Client: The residue that stands out on this target is a histidine, the one that carries the phosphoryl group in the protein's normal work. The target is the phosphocarrier protein NPr from Enterobacterales, and the binder is a 92-residue helical minibinder.
Target sequence: MIKETLTLNNKTGLHARPASAIAKIVGKCQSKVEFISRDKVIKGKSVIGLMTAGITGGAKVEVICEGTDEEAVFLEIKALFNAGFGEE
Starting binder sequence: SQDDDDEEYKKAIKKAYEILDEALMAIFAKSDDEISPEVRKKIKKTMKEIEKLIELLEELLEKASDDEKKELKFFIRNLKELIEVLEEKLNQ

The two are predicted to dock like this:
């Protein structure tokens, strides 16, 4: 199990485009992926859940990955967060 | 009555969320390389369901308090953006 905090670097937050990018990665992996923000647990596959979580730019979000490919999927998600979802 | 209409809207919105959530999970689990005719049809159907949800939310917006309106407007804007994302996926 990987449990790590990431910082959302893009200014616009976790709107439809970033949420879709995450859901794409999570939808193809074997691991269960969840995000925790402000006591809300959000399924990493859920675009609607990610968009409605109220996660704004600069927010700290906890990512939980558990499964056979947990390390690979976490690194992909971390890369998206670090790149600001290409929205710098 | 008004109370019955309000519960009917809430029930419809909840059902739309469930349908959309499942459909979007299936769409985004697919490969990006080439979109099969089956996936194209699912994307088009999902876009129509999002349009229905926007209509329901806009009706709820008319009844909402000022604080509720802010959240609804933000969500409606995100749903419109999601339609754009799906259109781009459809056209690749």
């Amino acid at each position: 199990m990987i449990k790590e905090t990431l910082t959302l670097n893009n200014k616009t937050g976790l709107h439809a485009r970033p949420a879709s990018a995450i859901a794409k990665i999570v939808g193809k992996c074997q691991s269960k992926v969840e995000f925790i923000s402000r006591d809300k647990v959000i399924k990493g596959k859920s675009v609607i859940g990610l968009m409605t979580a109220g996660i704004t730019g600069g927010a700290k979000v906890e990512v939980i990955c558990e499964g056979t490919d947990e390390e690979a999927v976490f690194l992909e998600i971390k890369a998206l967060f670090n790149a600001g979802f290409g929205e710098e | 009555s008004q109370d019955d209409d309000d519960e009917e809207y809430k029930k419809a919105i909840k059902k739309a969320y469930e349908i959309l959530d499942e459909a979007l999970m299936a769409i985004f689990a697919k490969s990006d390389d080439e979109i099969s005719p089956e996936v194209r049809k699912k994307i088009k159907k999902t876009m129509k369901e999002i349009e229905k949800l926007i209509e329901l939310l806009e009706e709820l917006l008319e009844k909402a308090s000022d604080d509720e309106k802010k959240e609804l407007k933000f969500f409606i804007r995100n749903l419109k953006e999601l339609i754009e994302v799906l259109e781009e996926k459809l056209n690749q």
The histidine is His15. What surrounds it, and how is each effect judged?

Consultant: In the modelled complex, the target's His15, Ala16 and Arg17 face the binder's helix 3. The target's Ile48 and Val47, with Met51 close by, form a greasy patch, and Lys24, Lys28 and Lys45 add positive charge. The binder answers with helices 1 and 3. Nothing here has been measured in a laboratory: the structures are predicted, and each effect is called from the predicting model's own confidence in the interface.

Client: Start with Val85His. The binder's Val85, on helix 3, packs against the target's Arg17. Does this mutant represent an improvement in binding?

Consultant: No, a predicted regression, so the starting design stays the reference. His85 still packs on Arg17 and adds a hydrogen bond to it, but Glu81 and Asn78 lose their hydrogen bonds to the target's backbone at Arg17 and Ala16. Probably the more polar side chain suits this spot less well than valine.

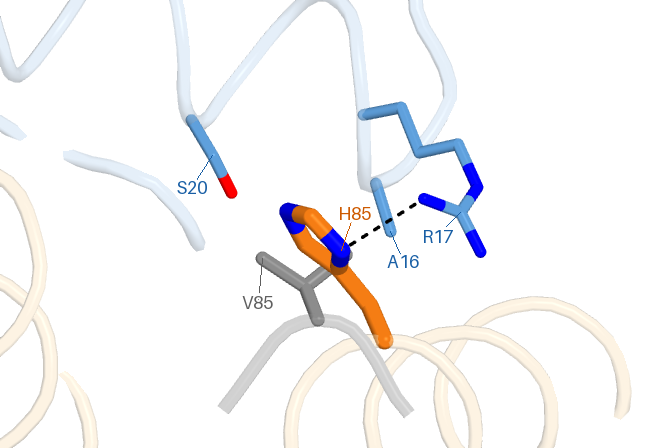
Val85His beside the target's Ala16, Arg17 and Ser20, with the old side chain in gray, the new one in orange and the target in blue. Here and below, any dashes link polar atoms that lie close in one sampled model; the text goes by what most predictions agree on, which may be fewer bonds.

Client: Next, Asp32Glu, in the loop after helix 1. Asp32 forms a salt bridge with the target's Lys24. Does binding rise?

Consultant: No, it is predicted to stay flat, and the reference is unchanged. Glu32 keeps the negative charge but makes no lasting contact with the target. The salt bridge to Lys24 therefore seems to contribute little.

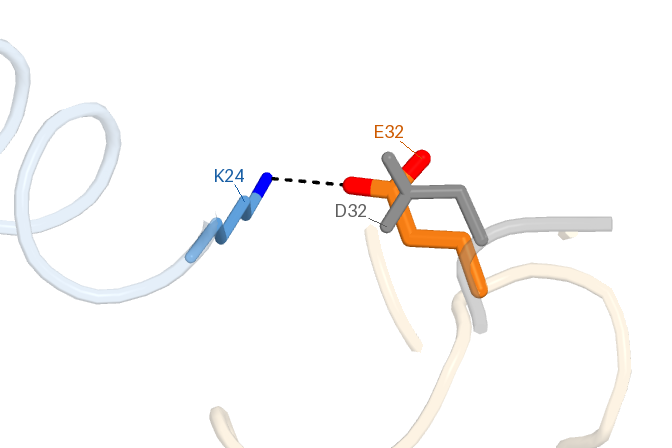
Asp32Glu, drawn with the target's Lys24.

Client: Now three substitutions together: Lys30Arg, Leu79Gln and Glu81Asn. Lys30 just reaches the target's Lys28, and Leu79 grazes Met51. Glu81 hydrogen-bonds to His15 and to the backbone of Arg17, and packs along His15, Ala16 and Arg17. True or false: this mutant would cost the binder some of its binding?

Consultant: True, a large loss is predicted against the reference, which stands. The model no longer settles on a reliable placement, so no new contacts can be read. One likely factor is that asparagine lacks the negative charge glutamate offers Arg17, though the three changes cannot be separated.

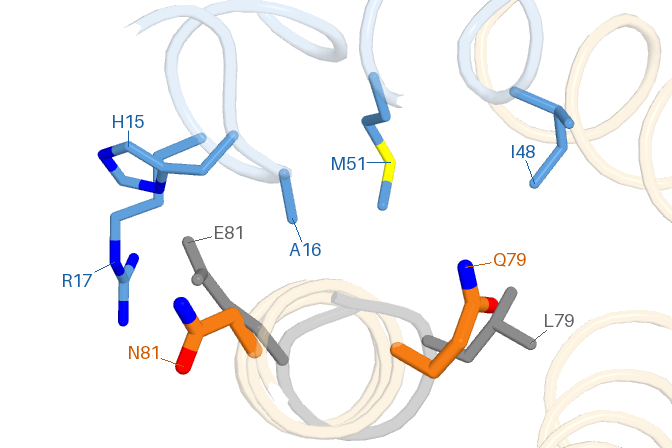
Glu81Asn and Leu79Gln, with the target's His15, Ala16, Arg17, Ile48 and Met51.

Client: Another helix 3 set, on the same reference: Leu79Lys, Glu81Asp and Leu82Lys. Leu79 and Glu81 have the contacts just described, and Leu82 packs on the target's Val47. Is binding enhanced?

Consultant: No, it is predicted to be strongly diminished, and the reference holds. Again there is no trustworthy pose to examine. Two nonpolar leucines become charged lysines, which probably suits a greasy surface poorly. Glu81Asp keeps its charge, but its share of the loss is unknown.

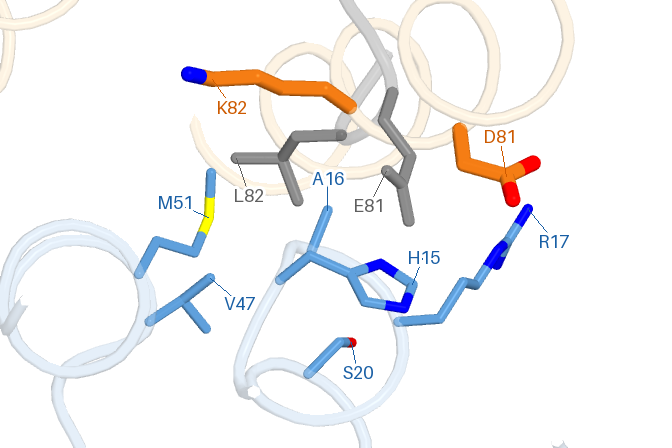
Glu81Asp and Leu82Lys, near the target's His15, Ala16, Arg17, Ser20, Val47 and Met51.

Client: Take Leu20Ile, Glu84Asp and Val85His together. Leu20, on helix 1, packs on the target's Ile48. Glu84 forms a salt bridge with Arg17, and Val85 packs on that same arginine. Is this mutant an improvement?

Consultant: No, a regression by prediction, and the reference stays. Ile20 keeps its packing on Ile48, and His85 again packs on and hydrogen-bonds to Arg17. Asp84 makes no steady contact, perhaps because its side chain is shorter. Glu81 also loses its packing on Arg17 and its hydrogen bond to that residue's backbone. Val85His already scored worse alone, so the other two changes cannot be blamed with confidence.

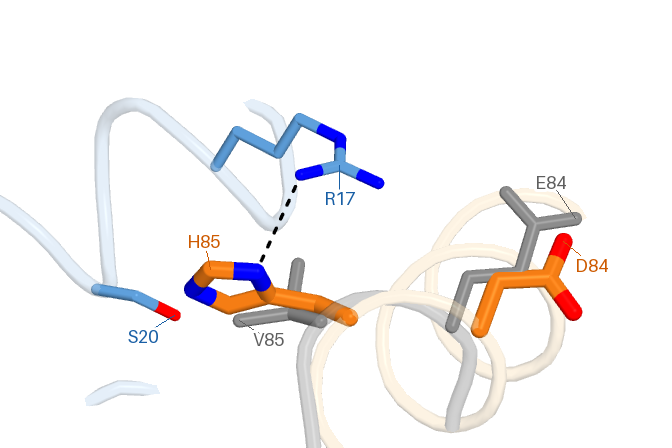
Val85His and Glu84Asp, beside the target's Arg17 and Ser20.

Client: Leu82Phe is a single substitution on helix 3, where Leu82 packs on the target's Val47. Does binding rise?

Consultant: No, it is predicted to fall a long way, so the reference keeps Leu82. Phe82 only brushes Ala16. Across on helix 1, Leu24 loses Ile48, Met25 loses Ser46 and Phe28 loses Val47, while Asp21 gains hydrogen bonds to the backbone of Val47 and Ile48. The larger aromatic ring probably fits poorly here.

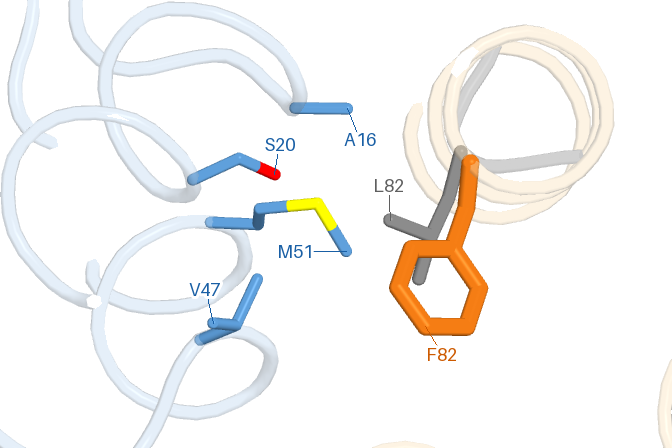
Leu82Phe, with the target's Ala16, Ser20, Val47 and Met51.

Client: Phe75Asn, also on helix 3. Phe75 packs its ring on the target's Met51 and Thr52. True or false: losing it costs the binder some binding?

Consultant: False; the mutant is predicted to gain binding, and it becomes the reference. Asn75 touches Thr52 only lightly, but the binder's Leu79 now packs on Met51 and Asp21 packs on Ser46. A plausible reading is that removing the bulky ring lets Leu79 meet Met51.

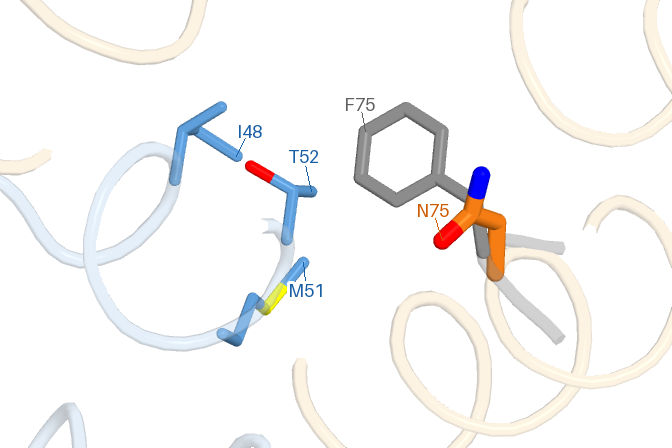
Phe75Asn, drawn with the target's Ile48, Met51 and Thr52.

Client: With Asn75 in place, consider Tyr17Met, Asn78Tyr and Glu84Gln. Tyr17 packs on the target's Ile48. Asn78 packs on His15 and Met51 and hydrogen-bonds to the backbone of Ala16. Glu84 has its salt bridge with Arg17. Is binding enhanced?

Consultant: No, diminished, according to the prediction, and the reference is kept. Met17 still packs on Ile48. Tyr78 still packs on His15 and Met51, but its hydrogen bond goes to the backbone of Thr12 instead of Ala16. Gln84 has no charge to pair with Arg17, a likely contributor. Leu79 also loses Met51, and no single change can be singled out.

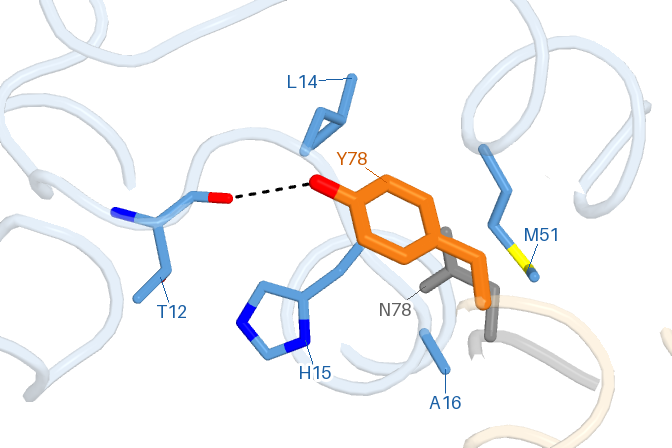
Asn78Tyr, near the target's Thr12, Leu14, His15, Ala16 and Met51.

Client: Three more on helix 3: Leu79Arg, Glu81Trp and Val85Ala. Leu79 now packs on the target's Met51, Glu81 holds His15 and Arg17, and Val85 packs on Arg17. Does this mutant represent an improvement?

Consultant: No, a severe regression is predicted, and the reference is untouched. The model finds no dependable placement, so the new side chains have no contacts worth quoting. Trading Glu81's negative charge for a neutral ring beside Arg17 is one probable cause among three entangled ones.

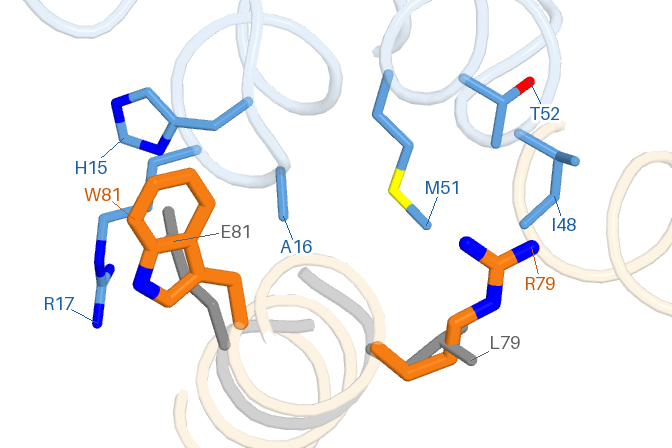
Glu81Trp and Leu79Arg, laid onto the earlier design's pose, with the target's His15, Ala16, Arg17, Ile48, Met51 and Thr52.

Client: Glu55Ala lies on helix 2, where Glu55 has no steady contact with the target. Does binding rise?

Consultant: No, it is expected to stay flat, and the reference is unchanged. Ala55 has no target contact either. The position faces no part of the target, which probably explains the indifference.

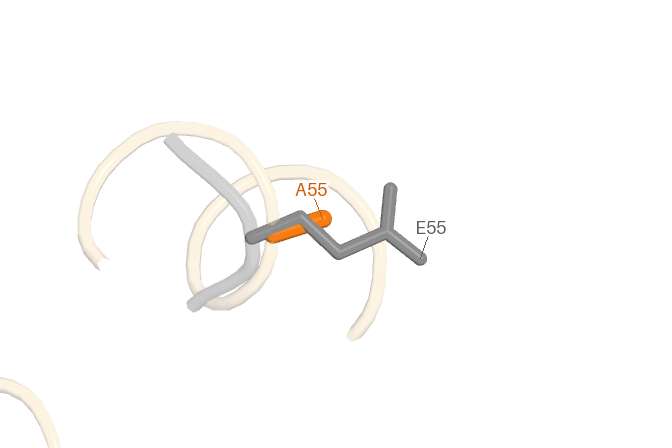
Glu55Ala on helix 2, with no target residue close enough to draw.

Client: Back at the interface, combine Leu20Ser, Leu79Asp and Glu88Ala. Leu20 packs on the target's Ile48, Leu79 on Met51, and Glu88 forms a salt bridge with Arg17. True or false: this mutant sacrifices binding?

Consultant: True, binding is predicted to be lost, and the reference stays. Ser20 and Ala88 make no steady contact, and Asp79 only skims Met51. Two greasy side chains have turned polar and one charge is gone. Each plausibly hurts, but their shares are unknown.

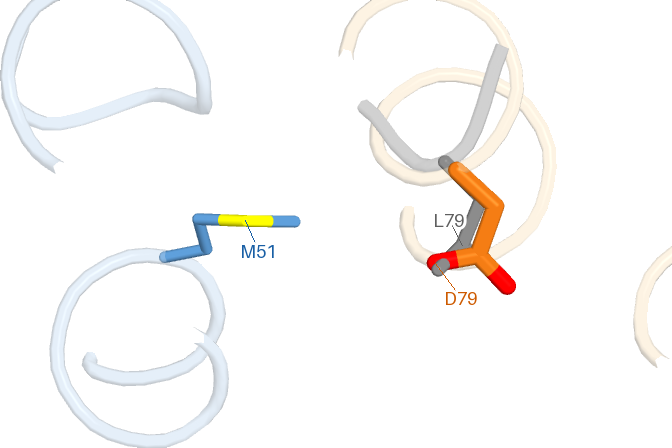
Leu79Asp, drawn with the target's Met51.

Client: Now Leu20Val, Ser31Lys and Val85Ile. Leu20 packs on the target's Ile48, Ser31 in the loop just reaches Lys28, and Val85 packs on Arg17. Is binding enhanced?

Consultant: Yes, enhanced, by prediction, so all three join Asn75 in the new reference. Val20 still packs on Ile48, Lys31 packs on Lys28, and Ile85 covers Ala16 as well as Arg17. Glu84 loses its salt bridge with Arg17, so that bond is evidently not essential here. Isoleucine's larger nonpolar side chain may help, but the gain belongs to the set. Lys31 sits beside a like charge, so its role is unclear.

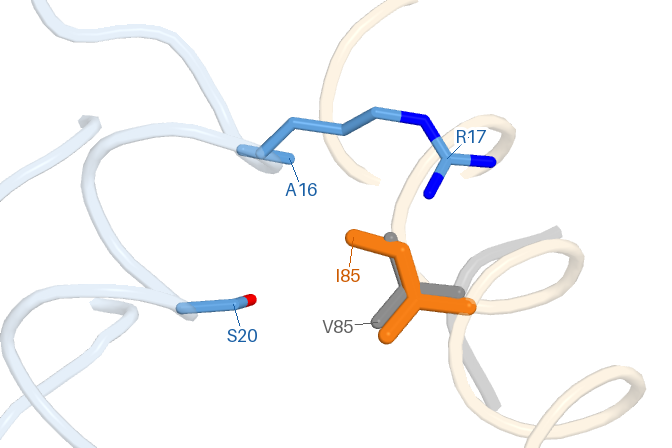
Val85Ile, beside the target's Ala16, Arg17 and Ser20.

Client: On that reference, try Leu24Ala, Leu79Phe and Glu81Met. Leu24 packs on the target's Ile48, and Leu79 on Met51. Glu81 hydrogen-bonds to His15 and the backbone of Arg17, packs on Ala16 and Arg17, and now forms a salt bridge with Arg17. Is this an improvement?

Consultant: No, a large regression is predicted, and the reference stands. Ala24 no longer reaches the target. Phe79 packs on both Ile48 and Met51, and Met81 packs on His15 and Ala16 but loses every polar bond Glu81 made. Losing that charge next to Arg17 is a likely cause, though Leu24Ala may share the blame.

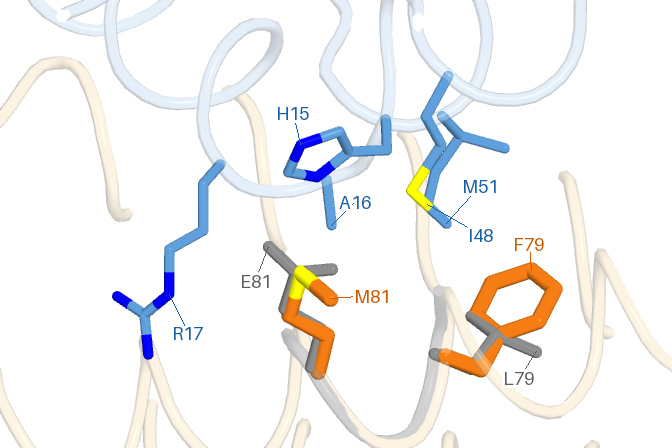
Glu81Met and Leu79Phe, with the target's His15, Ala16, Arg17, Ile48 and Met51.

Client: Lys70Arg sits on helix 3, at a position with no steady target contact. Does binding rise?

Consultant: No, the prediction is flat, and the reference remains. Arg70 does not meet the target either. One positive side chain replaces another away from the interface, so little change is unsurprising.

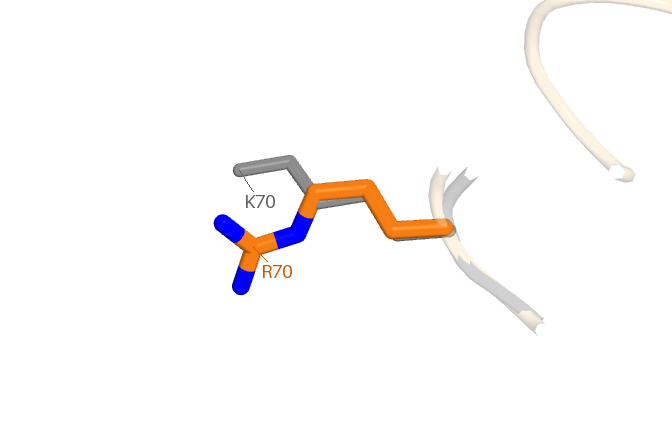
Lys70Arg on helix 3, with no target residue near enough to draw.

Client: Glu51Arg, on helix 2, reverses a charge. Glu51 has no steady contact with the target. True or false: the mutant loses binding?

Consultant: False; binding is predicted to be retained, with no gain, so the reference stays. Arg51 makes no target contact. Asp32 picks up a salt bridge with the target's Lys28, yet the prediction does not move, in keeping with the small effect seen when Asp32 was changed.

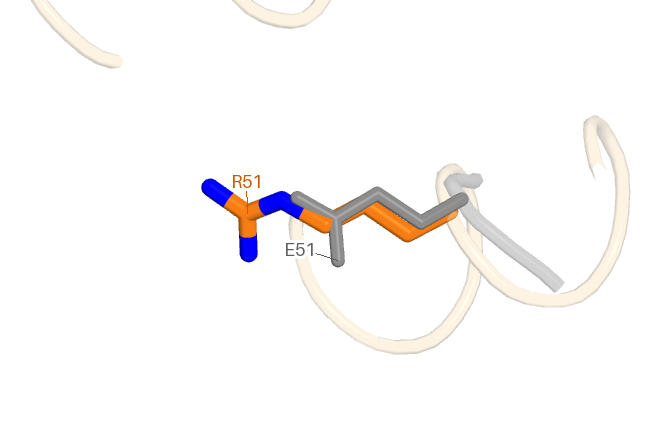
Glu51Arg on helix 2, too far from the target for any of its residues to be drawn.

Client: Asp6Ala, Tyr9Gln and Glu71Arg come together, the first two on helix 1 and the third on helix 3. None of the original residues steadily touches the target. Is binding enhanced?

Consultant: No, essentially unaltered in the prediction, and the reference is kept. The new residues make no steady contact either. Distance from the target is the likely reason that even these changes of charge and size go unnoticed.

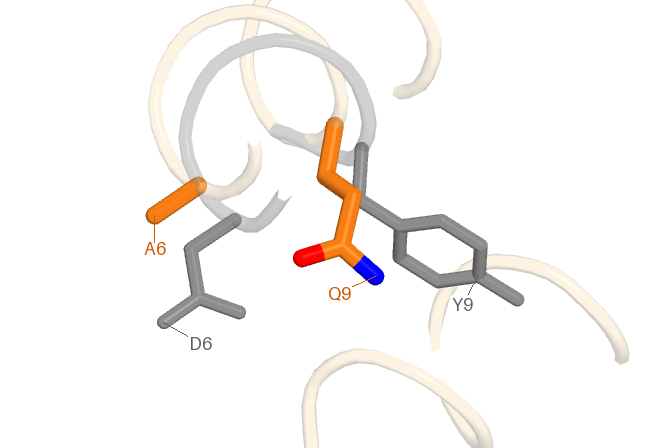
Asp6Ala and Tyr9Gln on helix 1, with no target residue close by.

Client: Ala64Val is in a loop, and Ala64 has no steady contact with the target. Does the mutant improve binding?

Consultant: No; predicted binding is neither better nor worse, and the reference does not change. Val64 is slightly larger but equally remote from the target, which probably accounts for the result.

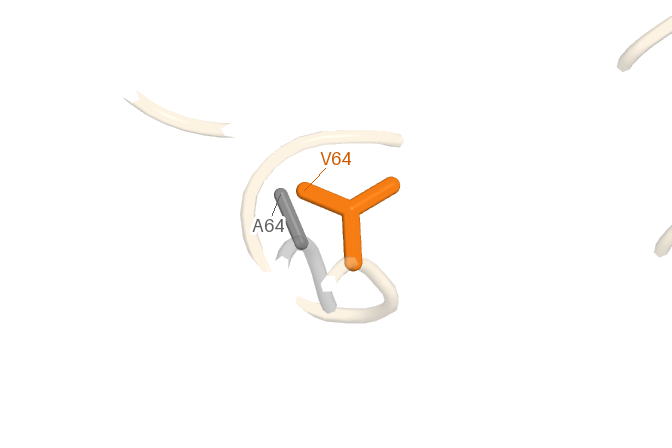
Ala64Val in its loop, with no target residue within drawing range.

Client: Consider Tyr17Asn, Ala29Phe and Lys31Arg. Tyr17 packs on the target's Ile48, Ala29 lightly touches Gly27 and Lys28, and Lys31 packs on Lys28. Does binding rise?

Consultant: No, it is predicted to fall sharply, and the reference stays. Asn17 still packs on Ile48, Phe29 packs on Gly27 and Lys45, and Arg31 barely reaches Lys28. Met25 loses Ser46, while Asp21 gains a hydrogen bond to the backbone of Ile48. These contacts do not explain so large a drop. A bulky ring replacing small Ala29 is one suspect, but nothing isolates it.

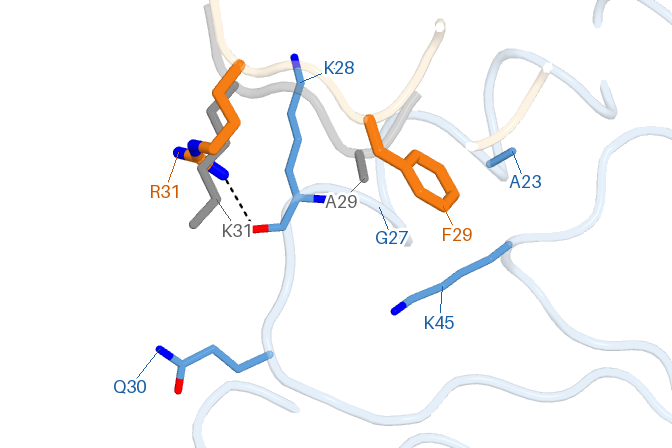
Ala29Phe and Lys31Arg, near the target's Ala23, Gly27, Lys28, Gln30 and Lys45.

Client: Which design stands as the overall best?

Consultant: The one carrying Phe75Asn, Leu20Val, Ser31Lys and Val85Ile, predicted to be better than the start.
Best design sequence: SQDDDDEEYKKAIKKAYEIVDEALMAIFAKKDDEISPEVRKKIKKTMKEIEKLIELLEELLEKASDDEKKELKFNIRNLKELIEILEEKLNQ

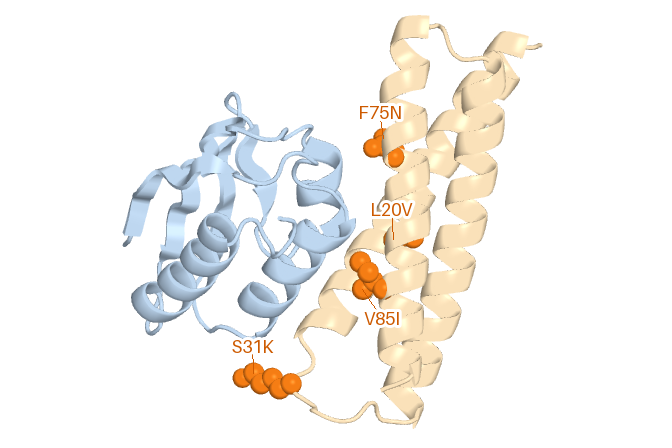
The whole complex, target in pale blue and binder in pale orange, with the side chains that differ from the start as orange spheres.

Client: What, then, does this target want from a binder?

Consultant: The predictions favor an acidic residue facing His15 and Arg17. Glu81 fills that role, and all four mutants that replace it fall far, though always alongside other changes. Glu88 also pairs with Arg17, and its loss accompanies a weaker prediction. Glu84 looks more dispensable.

Around that charge, the predictions favor nonpolar side chains of the right size. Leu82 is the clearest case, since phenylalanine alone costs a great deal. At 85, valine is favored over histidine, and isoleucine arrives with a gain. At 79, leucine meets Met51, and every polar or charged replacement comes in a weaker set. At 20, leucine, isoleucine and valine all keep Ile48 covered, while serine does not. Leu24 covers Ile48 too, and its loss to alanine sits within a poor set.

More contact is not always better: Phe75 gives way to asparagine with a predicted gain. What to avoid is polar or charged side chains against the Val47, Ile48 and Met51 patch, an oversized ring at 82, and probably one at 29. The salt bridge from Asp32 appears optional, and the positions tested away from the target leave the prediction unmoved, so design effort belongs on the faces of helices 1 and 3 that meet it.